Student: The target is a DNA-directed RNA polymerase sigma-70 factor from Bacteroidota, and the site is a mostly helical surface.

Target sequence: MGDSEVIKMYLKYQSEQCFSLLYNRYVKKVYAKCISILKEESLARDATQEIFLKIFLNLIRFEEKARFSTWVYAITYNYCIDFLRRSKKAVELFSDDFDKITDIEDEVSDEVLLNMEIGQLKSVLDSLALGDRLMLLMKYQDDLSIKEISLIVSKSESAVKMQLKRAKAKAQKNRMILEENEKKSK

Starting minibinder, 94 residues: MTLEELIEELLRLYRRAAAGRLSVDDFRRRARRVLRRAEDAVARHKAAAVVFMILQVLRLEERGGRGDGDDAEFRREYRARRRALEAVLRLARQ

Backbone model:
């Protein structure tokens, strides 16, 4: 039974069993994102439960214009990034002030990311600063729109587009460096 | 029943179940009847979120009674679910 069908049943009957199905389907995925961002298990456990509270309190407002998974992950990113901001750890997370000089050549194609093997992509993403990694994950793994990302990171859509462009360029550069290092260490 | 009245009744049921005077299945059945008395769909929806969070706590407490309650992972999970239940009660009353 797909997410859309479960949500339609919930809207009709408001059964807690529908919450249980969606919770069990997503809890590990939400936790994995929380631990990746917050780094501490206790914080990630609390965040996971708070995120599902927000999901379920707002489920009747979910519009099927986007996939439910996209909506769940948007709430997840929003919660975790807000938490980092309140702790003053996120002040520089999505800064557009450090590097106002554009060194961007021609725009890097999204196909560079899509054509990487899974292991290569993981290594490249792990090599990026957290803010750049989250930008790429929000856009390309979790299908968040520029507008949704803009609201989550509290930046203009123009700034989000520029950071995505820079994050893609850094990912391609790091991929080339990793490939060169592998050739040298054969 | 208003949302506040629903919450008060659900908490009475929860306290009975936590004390062992009501099974988790009996809590669920009685909670479902309480939800049908909601004054509107918004109150029912918010109360359903409360029921879900109570069930998350009760089901974990039931496993703890079967000898699963001593490991550190269980205790951390229990505390997180307890905090989420307290949060939903605060948010529902706003």
């Amino acid at each position: 039974m797909g997410d859309s069908e479960v949500i339609k049943m919930y809207l009709k009957y408001q059964s807690e069993q529908c919450f249980s199905l969606l919770y069990n389907r997503y809890v590990k995925k939400v936790y994995a994102k929380c631990i990746s961002i917050l780094k501490e298990e206790s914080l990630a456990r609390d965040a996971t439960q708070e995120i599902f509270l927000k999901i379920f309190l707002n489920l009747i407002r979910f519009e099927e214009k986007a996939r439910f998974s996209t909506w769940v992950y948007a709430i997840t990113y929003n919660y975790c990034i807000d938490f980092l901001r309140r702790s003053k750890k996120a002040v520089e997370l999505f800064s557009d002030d450090f590097d106002k000089i554009t060194d961007i050549e021609d725009e890097v194609s999204d196909e560079v990311l899509l054509n990487m093997e899974i292991g290569q992509l993981k290594s490249v993403l792990d090599s990026l600063a957290l803010g750049d990694r989250l930008m790429l994950l929000m856009k390309y793994q979790d299908d968040l729109s520029i507008k949704e990302i803009s609201l989550i990171v509290s930046k203009s859509e123009s700034a989000v587009k520029m950071q995505l462009k820079r994050a893609k360029a850094k990912a391609q550069k790091n991929r080339m460096i990793l490939e060169e290092n592998e050739k040298k260490s054969k | 029943m208003t949302l506040e009245e629903l919450i008060e009744e659900l908490l009475r049921l929860y306290r009975r179940a936590a004390a062992g005077r009501l099974s988790v299945d009996d809590f669920r059945r009685r909670a479902r009847r309480v939800l049908r008395r909601a004054e509107d769909a918004v109150a029912r929806h918010k109360a359903a979120a409360v029921v879900f969070m109570i069930l998350q706590v009760l089901r974990l407490e039931e496993r703890g009674g079967r000898g699963d309650g001593d490991d550190a992972e269980f205790r951390r999970e229990y505390r997180a679910r307890r905090r989420a239940l307290e949060a939903v009660l605060r948010l529902a009353r706003q």

How do they meet?

Tutor: Binder helix 3 lies across the target's Y10, E16, F19, Y23, L53, F56 and L57. Helix 4 shares those leucines and reaches the target's polar R45, D46 and Q49. Every structure and outcome here is computed, not measured. Each design is compared with the best so far, the template.

Student: Should A80I bind worse than the starting template?

Tutor: Yes, it is predicted to bind worse. A80, on binder helix 4, rests against the target's R45, and with isoleucine the binder cannot be placed reliably. A branched side chain may be too bulky for that spot.

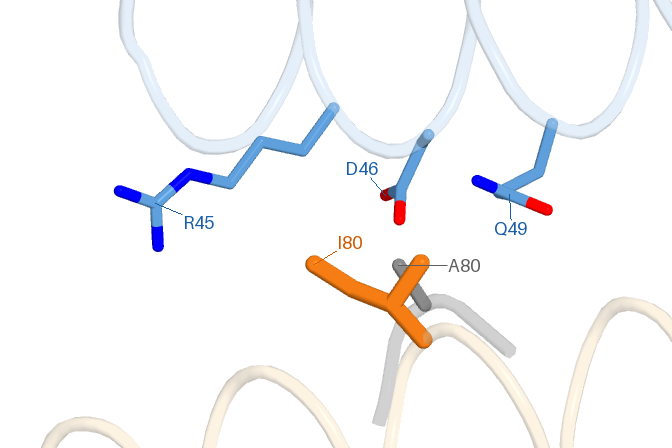
A80I beside target R45, D46 and Q49, with the old side chain gray, the new one orange and target residues blue. These views use one predicted model apiece and draw its polar contacts as dashes; a bond that most other predictions lack is treated as absent in the text.

Student: Does A84H help or hurt?

Tutor: It hurts predicted binding. The binder's A84, a turn further along, sits against the target's Q49. Histidine leaves the docking uncertain, perhaps because its ring stops the helices from approaching closely.

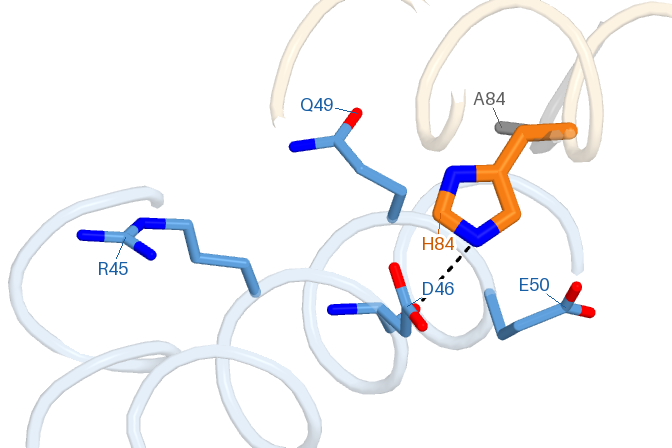
A84H with target R45, D46, Q49 and E50.

Student: Would F52E strengthen the grip?

Tutor: No, the modelled grip is far weaker. F52, on binder helix 3, nestles among the target's F19, S20, Y23 and F56. Glutamate yields no dependable complex, probably because it removes the ring and puts a charge in a largely aromatic pocket.

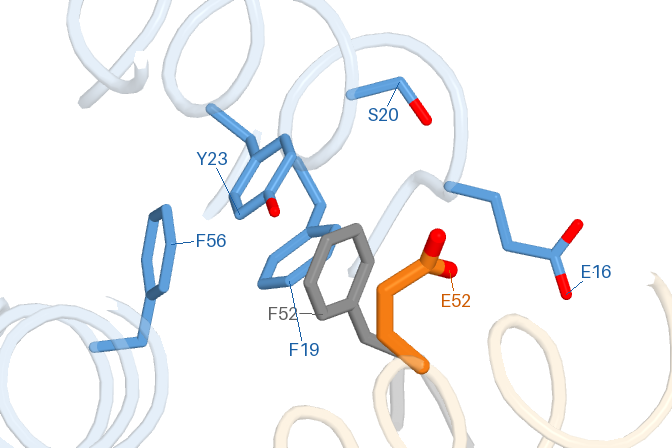
F52E among target F19, S20, Y23 and F56.

Student: Does L91R retain less affinity than the template?

Tutor: No, expected affinity is about the same. L91, on binder helix 4, touches the target's L53 and L57. Arginine keeps the first and trades the second for a salt bridge to target E50, while binder Q56 gains contact with target Y23. These changes may cancel out, and the template stays.

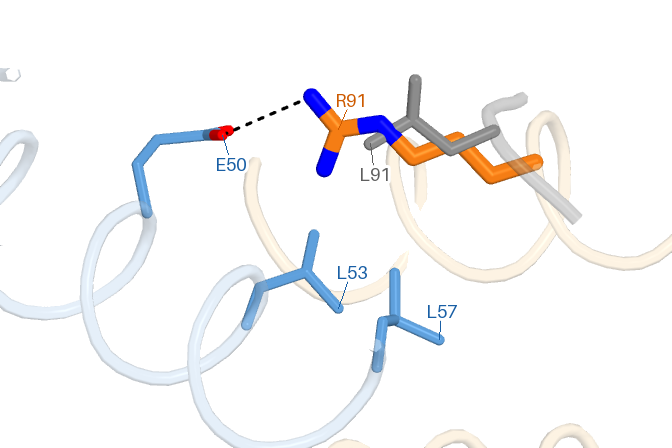
L91R near target E50, L53 and L57.

Student: Is L55F something I'd regret ordering?

Tutor: Not really; predicted binding hardly changes. The binder's L55 leans on the target's E16, whereas phenylalanine only grazes target E16 and S20. The ring seems to find nothing extra to hold, and it is not kept.

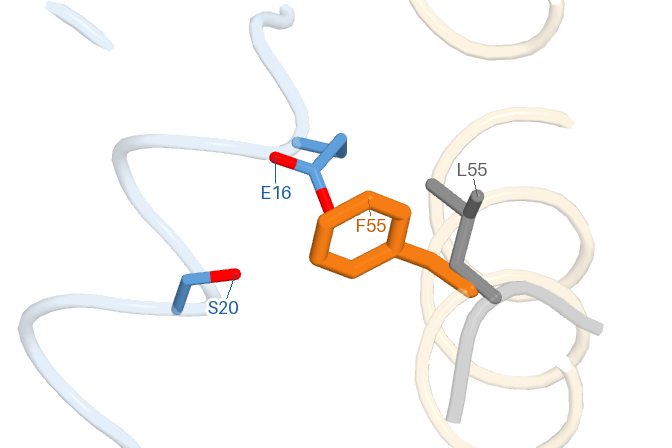
L55F beside target E16 and S20.

Student: Is the A48S design going to bind worse?

Tutor: No, it is predicted to bind better. A48, on binder helix 3, only brushes the target's Y10, Q14 and F19. Serine settles against that F19, although binder L91 loses contact with target L53. The closer fit may explain the gain, and A48S enters the template.

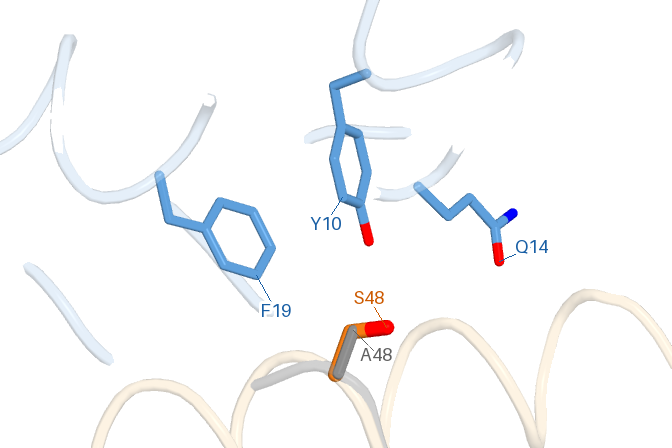
A48S with target Y10, Q14 and F19.

Student: Should K46F bind worse than this new template?

Tutor: No, it should bind far better, by the prediction. Both lysine and phenylalanine lie against the target's L57, but a hydrophobic ring plausibly suits leucine better than a chain with a charged tip. Elsewhere, binder Q56 gains a hydrogen bond to target Y23, and binder R76 gains a salt bridge to target E41. Binder E73 replaces R76 in packing against target R45, while binder A49 eases off target L57. These shifts may contribute too. K46F is carried forward.

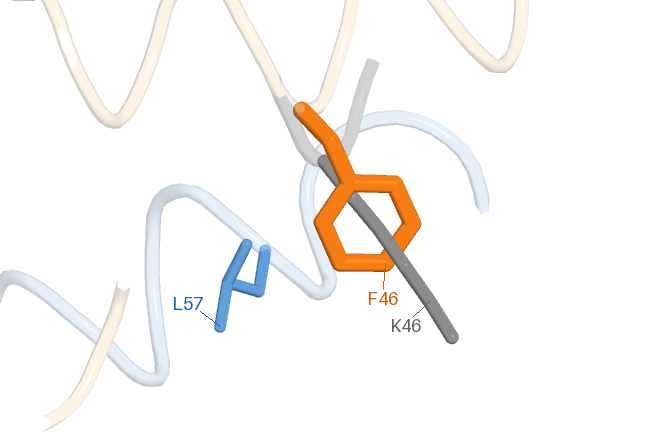
K46F beside target L57.

Student: Does L91A help or hurt?

Tutor: It hurts computed binding. Leucine and alanine both merely skim the target's L57, so the local contacts do not explain it. However, binder E73 and A80 lose their packing against target R45, and binder R76 loses its bridge to target E41. A long side chain here may help seat helix 4, which would fit the earlier tolerance of arginine.

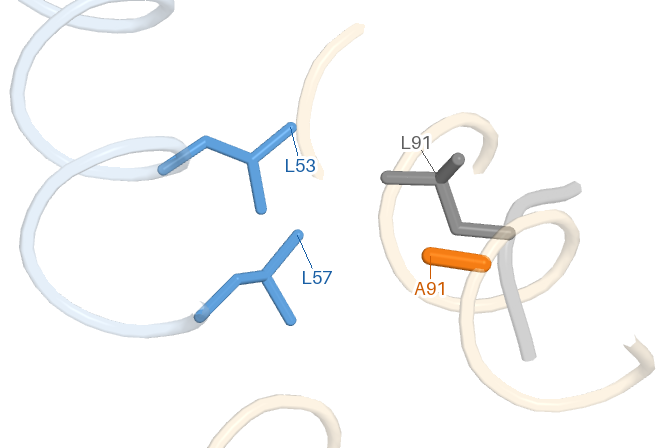
L91A near target L53 and L57.

Student: Would R28M tighten the hold on the target?

Tutor: No, it weakens the predicted hold. R28, on binder helix 2, is just within reach of the target's E16 and Q17. Methionine makes closer contact with that glutamate but is neutral, so losing a favorable charge may outweigh the added packing.

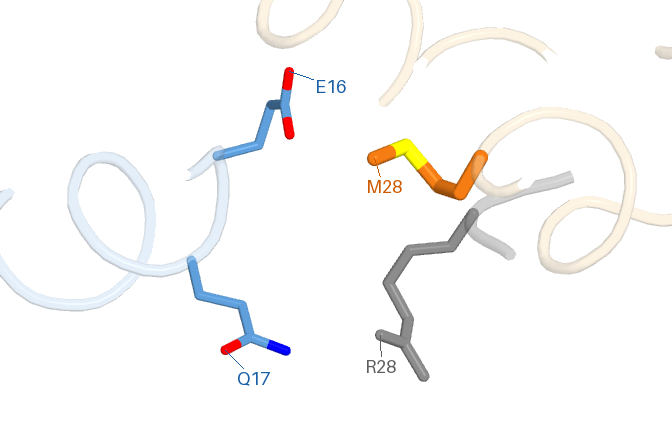
R28M with target E16 and Q17.

Student: On the current template, does F52E retain less affinity?

Tutor: Yes, far less is predicted. Here binder F52 contacts the target's E16, F19, S20, Y23 and F56, and glutamate again leaves the binder without a trustworthy placement. A48S/K46F apparently cannot make up for a charge replacing that ring.

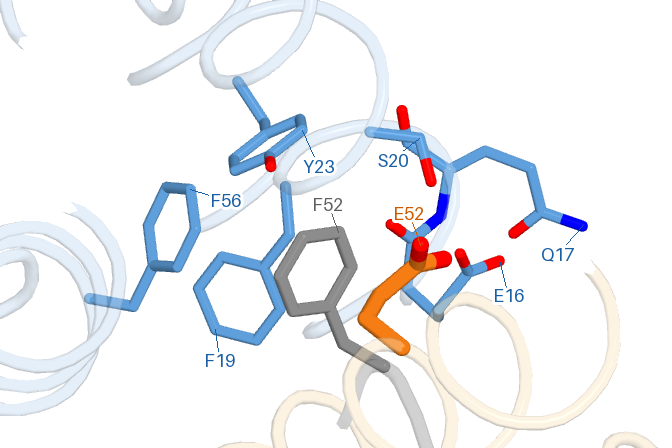
F52E, laid onto the earlier design's pose, with target E16, F19, S20, Y23 and F56.

Student: Would I regret ordering A49V?

Tutor: No, it improves modelled binding. A49, on binder helix 3, scarcely reaches the target's F19 and L57. Valine presses against both and against target F56, suggesting that its extra methyl groups fill a hydrophobic gap. Binder S48 loses a hydrogen bond to the backbone of target Q14, but A49V still joins the template.

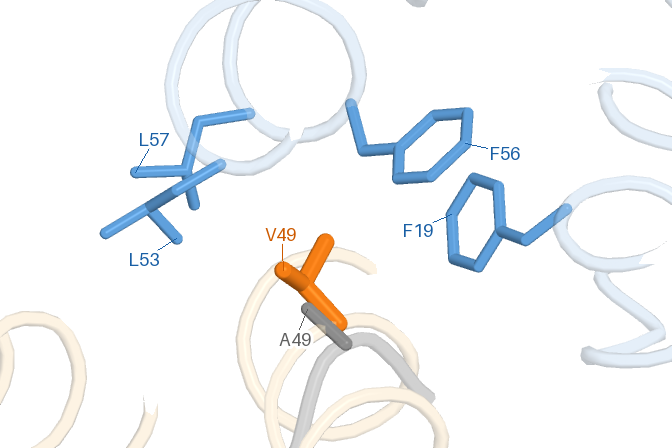
A49V among target F19, L53, F56 and L57.

Student: Is S48Q going to bind worse?

Tutor: No, about equally in the prediction. In this template, binder S48 only lightly touches the target's Y10, Q14, E16 and F19. Glutamine hydrogen bonds to the Q14 backbone and packs against the others, while binder V51 loses contact with target E16. The added contacts bring no clear benefit, so serine stays.

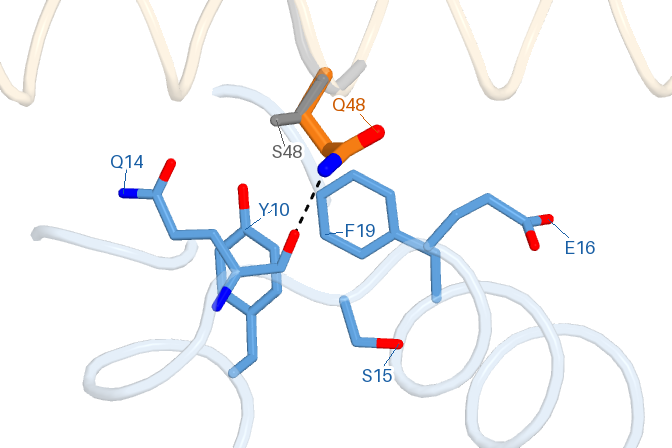
S48Q with target Y10, Q14, E16 and F19.

Student: Should F52L bind worse than the template?

Tutor: Yes, it is expected to bind far worse. Phenylalanine fits against the target's F19, S20, Y23 and F56, while leucine gives no convincing bound arrangement. Hydrophobicity alone seems insufficient; the pocket probably needs a broad, flat ring.

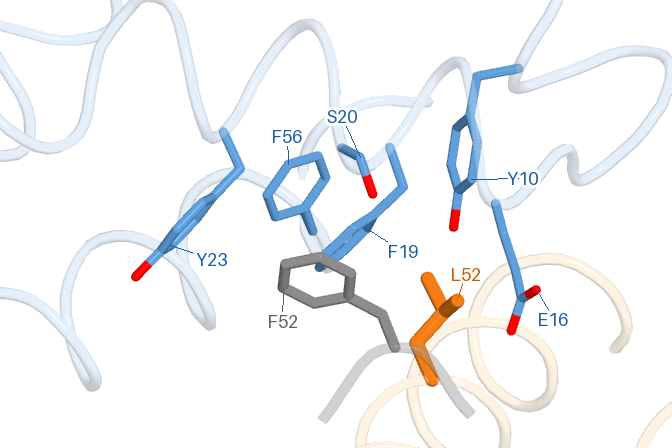
F52L among target F19, S20, Y23 and F56.

Student: Does R59T help or hurt?

Tutor: Neither, as modelled. Binder R59 forms a salt bridge with target E16 in the starting design, but here it only skirts target E16 and S20. Threonine makes no lasting target contact, and there seems to be little to lose. The template is unchanged.

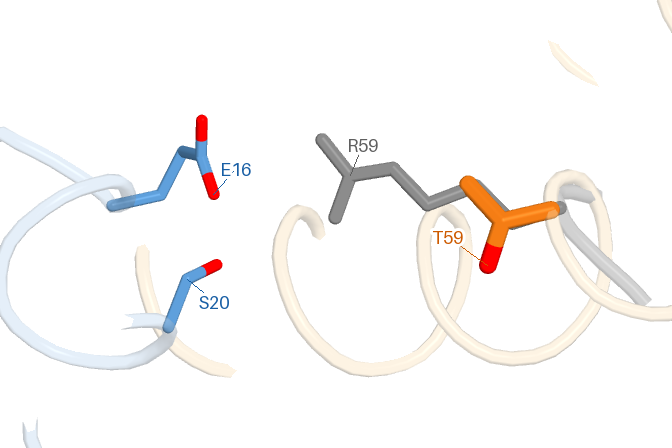
R59T near target E16 and S20.

Student: Would F52Y strengthen the grip?

Tutor: No, it weakens the predicted grip. Tyrosine keeps the contacts with target F19, S20, Y23 and F56, but the surroundings shift. Binder S48 gains a hydrogen bond to target Y10, and binder V88 reaches target L57. Meanwhile, binder Q56 loses its hydrogen bond to target Y23, and binder V51 and R76 lose packing against target E16 and S42, respectively. The added hydroxyl may be awkward to accommodate.

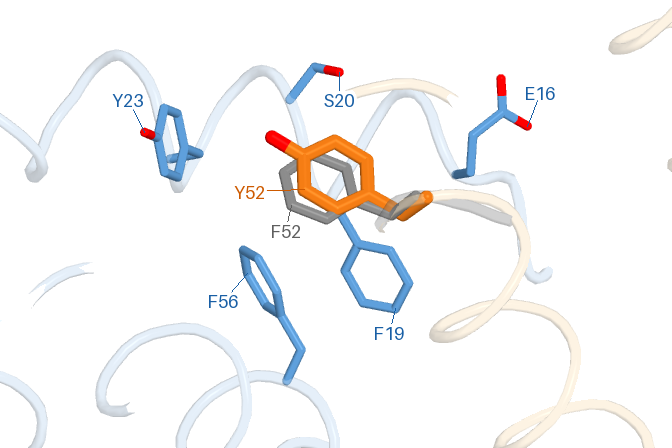
F52Y with target E16, F19, S20, Y23 and F56.

Student: Which design is best overall?

Tutor: K46F/A48S/A49V, which is predicted to bind far better than the start, with a confidently modelled interface.

Its sequence: MTLEELIEELLRLYRRAAAGRLSVDDFRRRARRVLRRAEDAVARHFASVVVFMILQVLRLEERGGRGDGDDAEFRREYRARRRALEAVLRLARQ

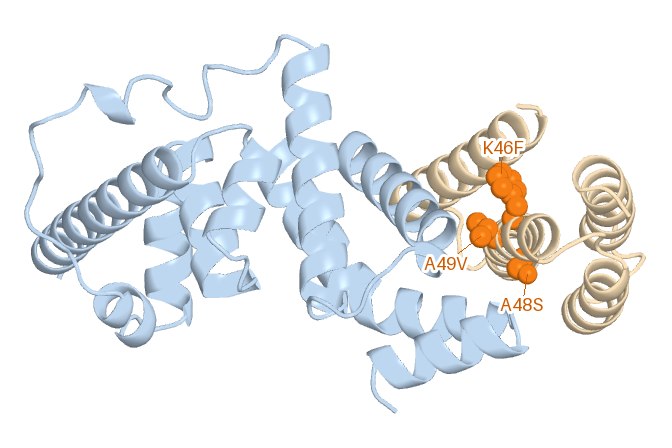
The whole final complex, with the target pale blue, the binder pale orange and side chains that differ from the start as orange spheres.

Student: What does this target want from a binder?

Tutor: The predictions favor a helix 3 closely fitted to the target's hydrophobic patch. That means phenylalanine at binder position 52 among target F19, Y23 and F56, phenylalanine at 46 against target L57, and valine at 49 against target F19, F56 and L57. Serine suits binder position 48, with glutamine about as good. Binder H45 and Q56 hydrogen bond to target Y10 and Y23, though no edit tests them.

On binder helix 4, they favor small residues at 80 and 84 and a long side chain at 91. Complementary charges surround the core: binder E73 and E77 pair with target R45, binder R76 with target E41, and binder R83 with target D46, all untested by edits. Binder R28, which bridges to target E16 in the final design, appears worth keeping, whereas binder positions 55 and 59 tolerate the edits tried.

On the binder, the predictions argue against bulk at 80 or 84, alanine at 91, methionine at 28 and, above all, replacing F52, where even tyrosine falls short.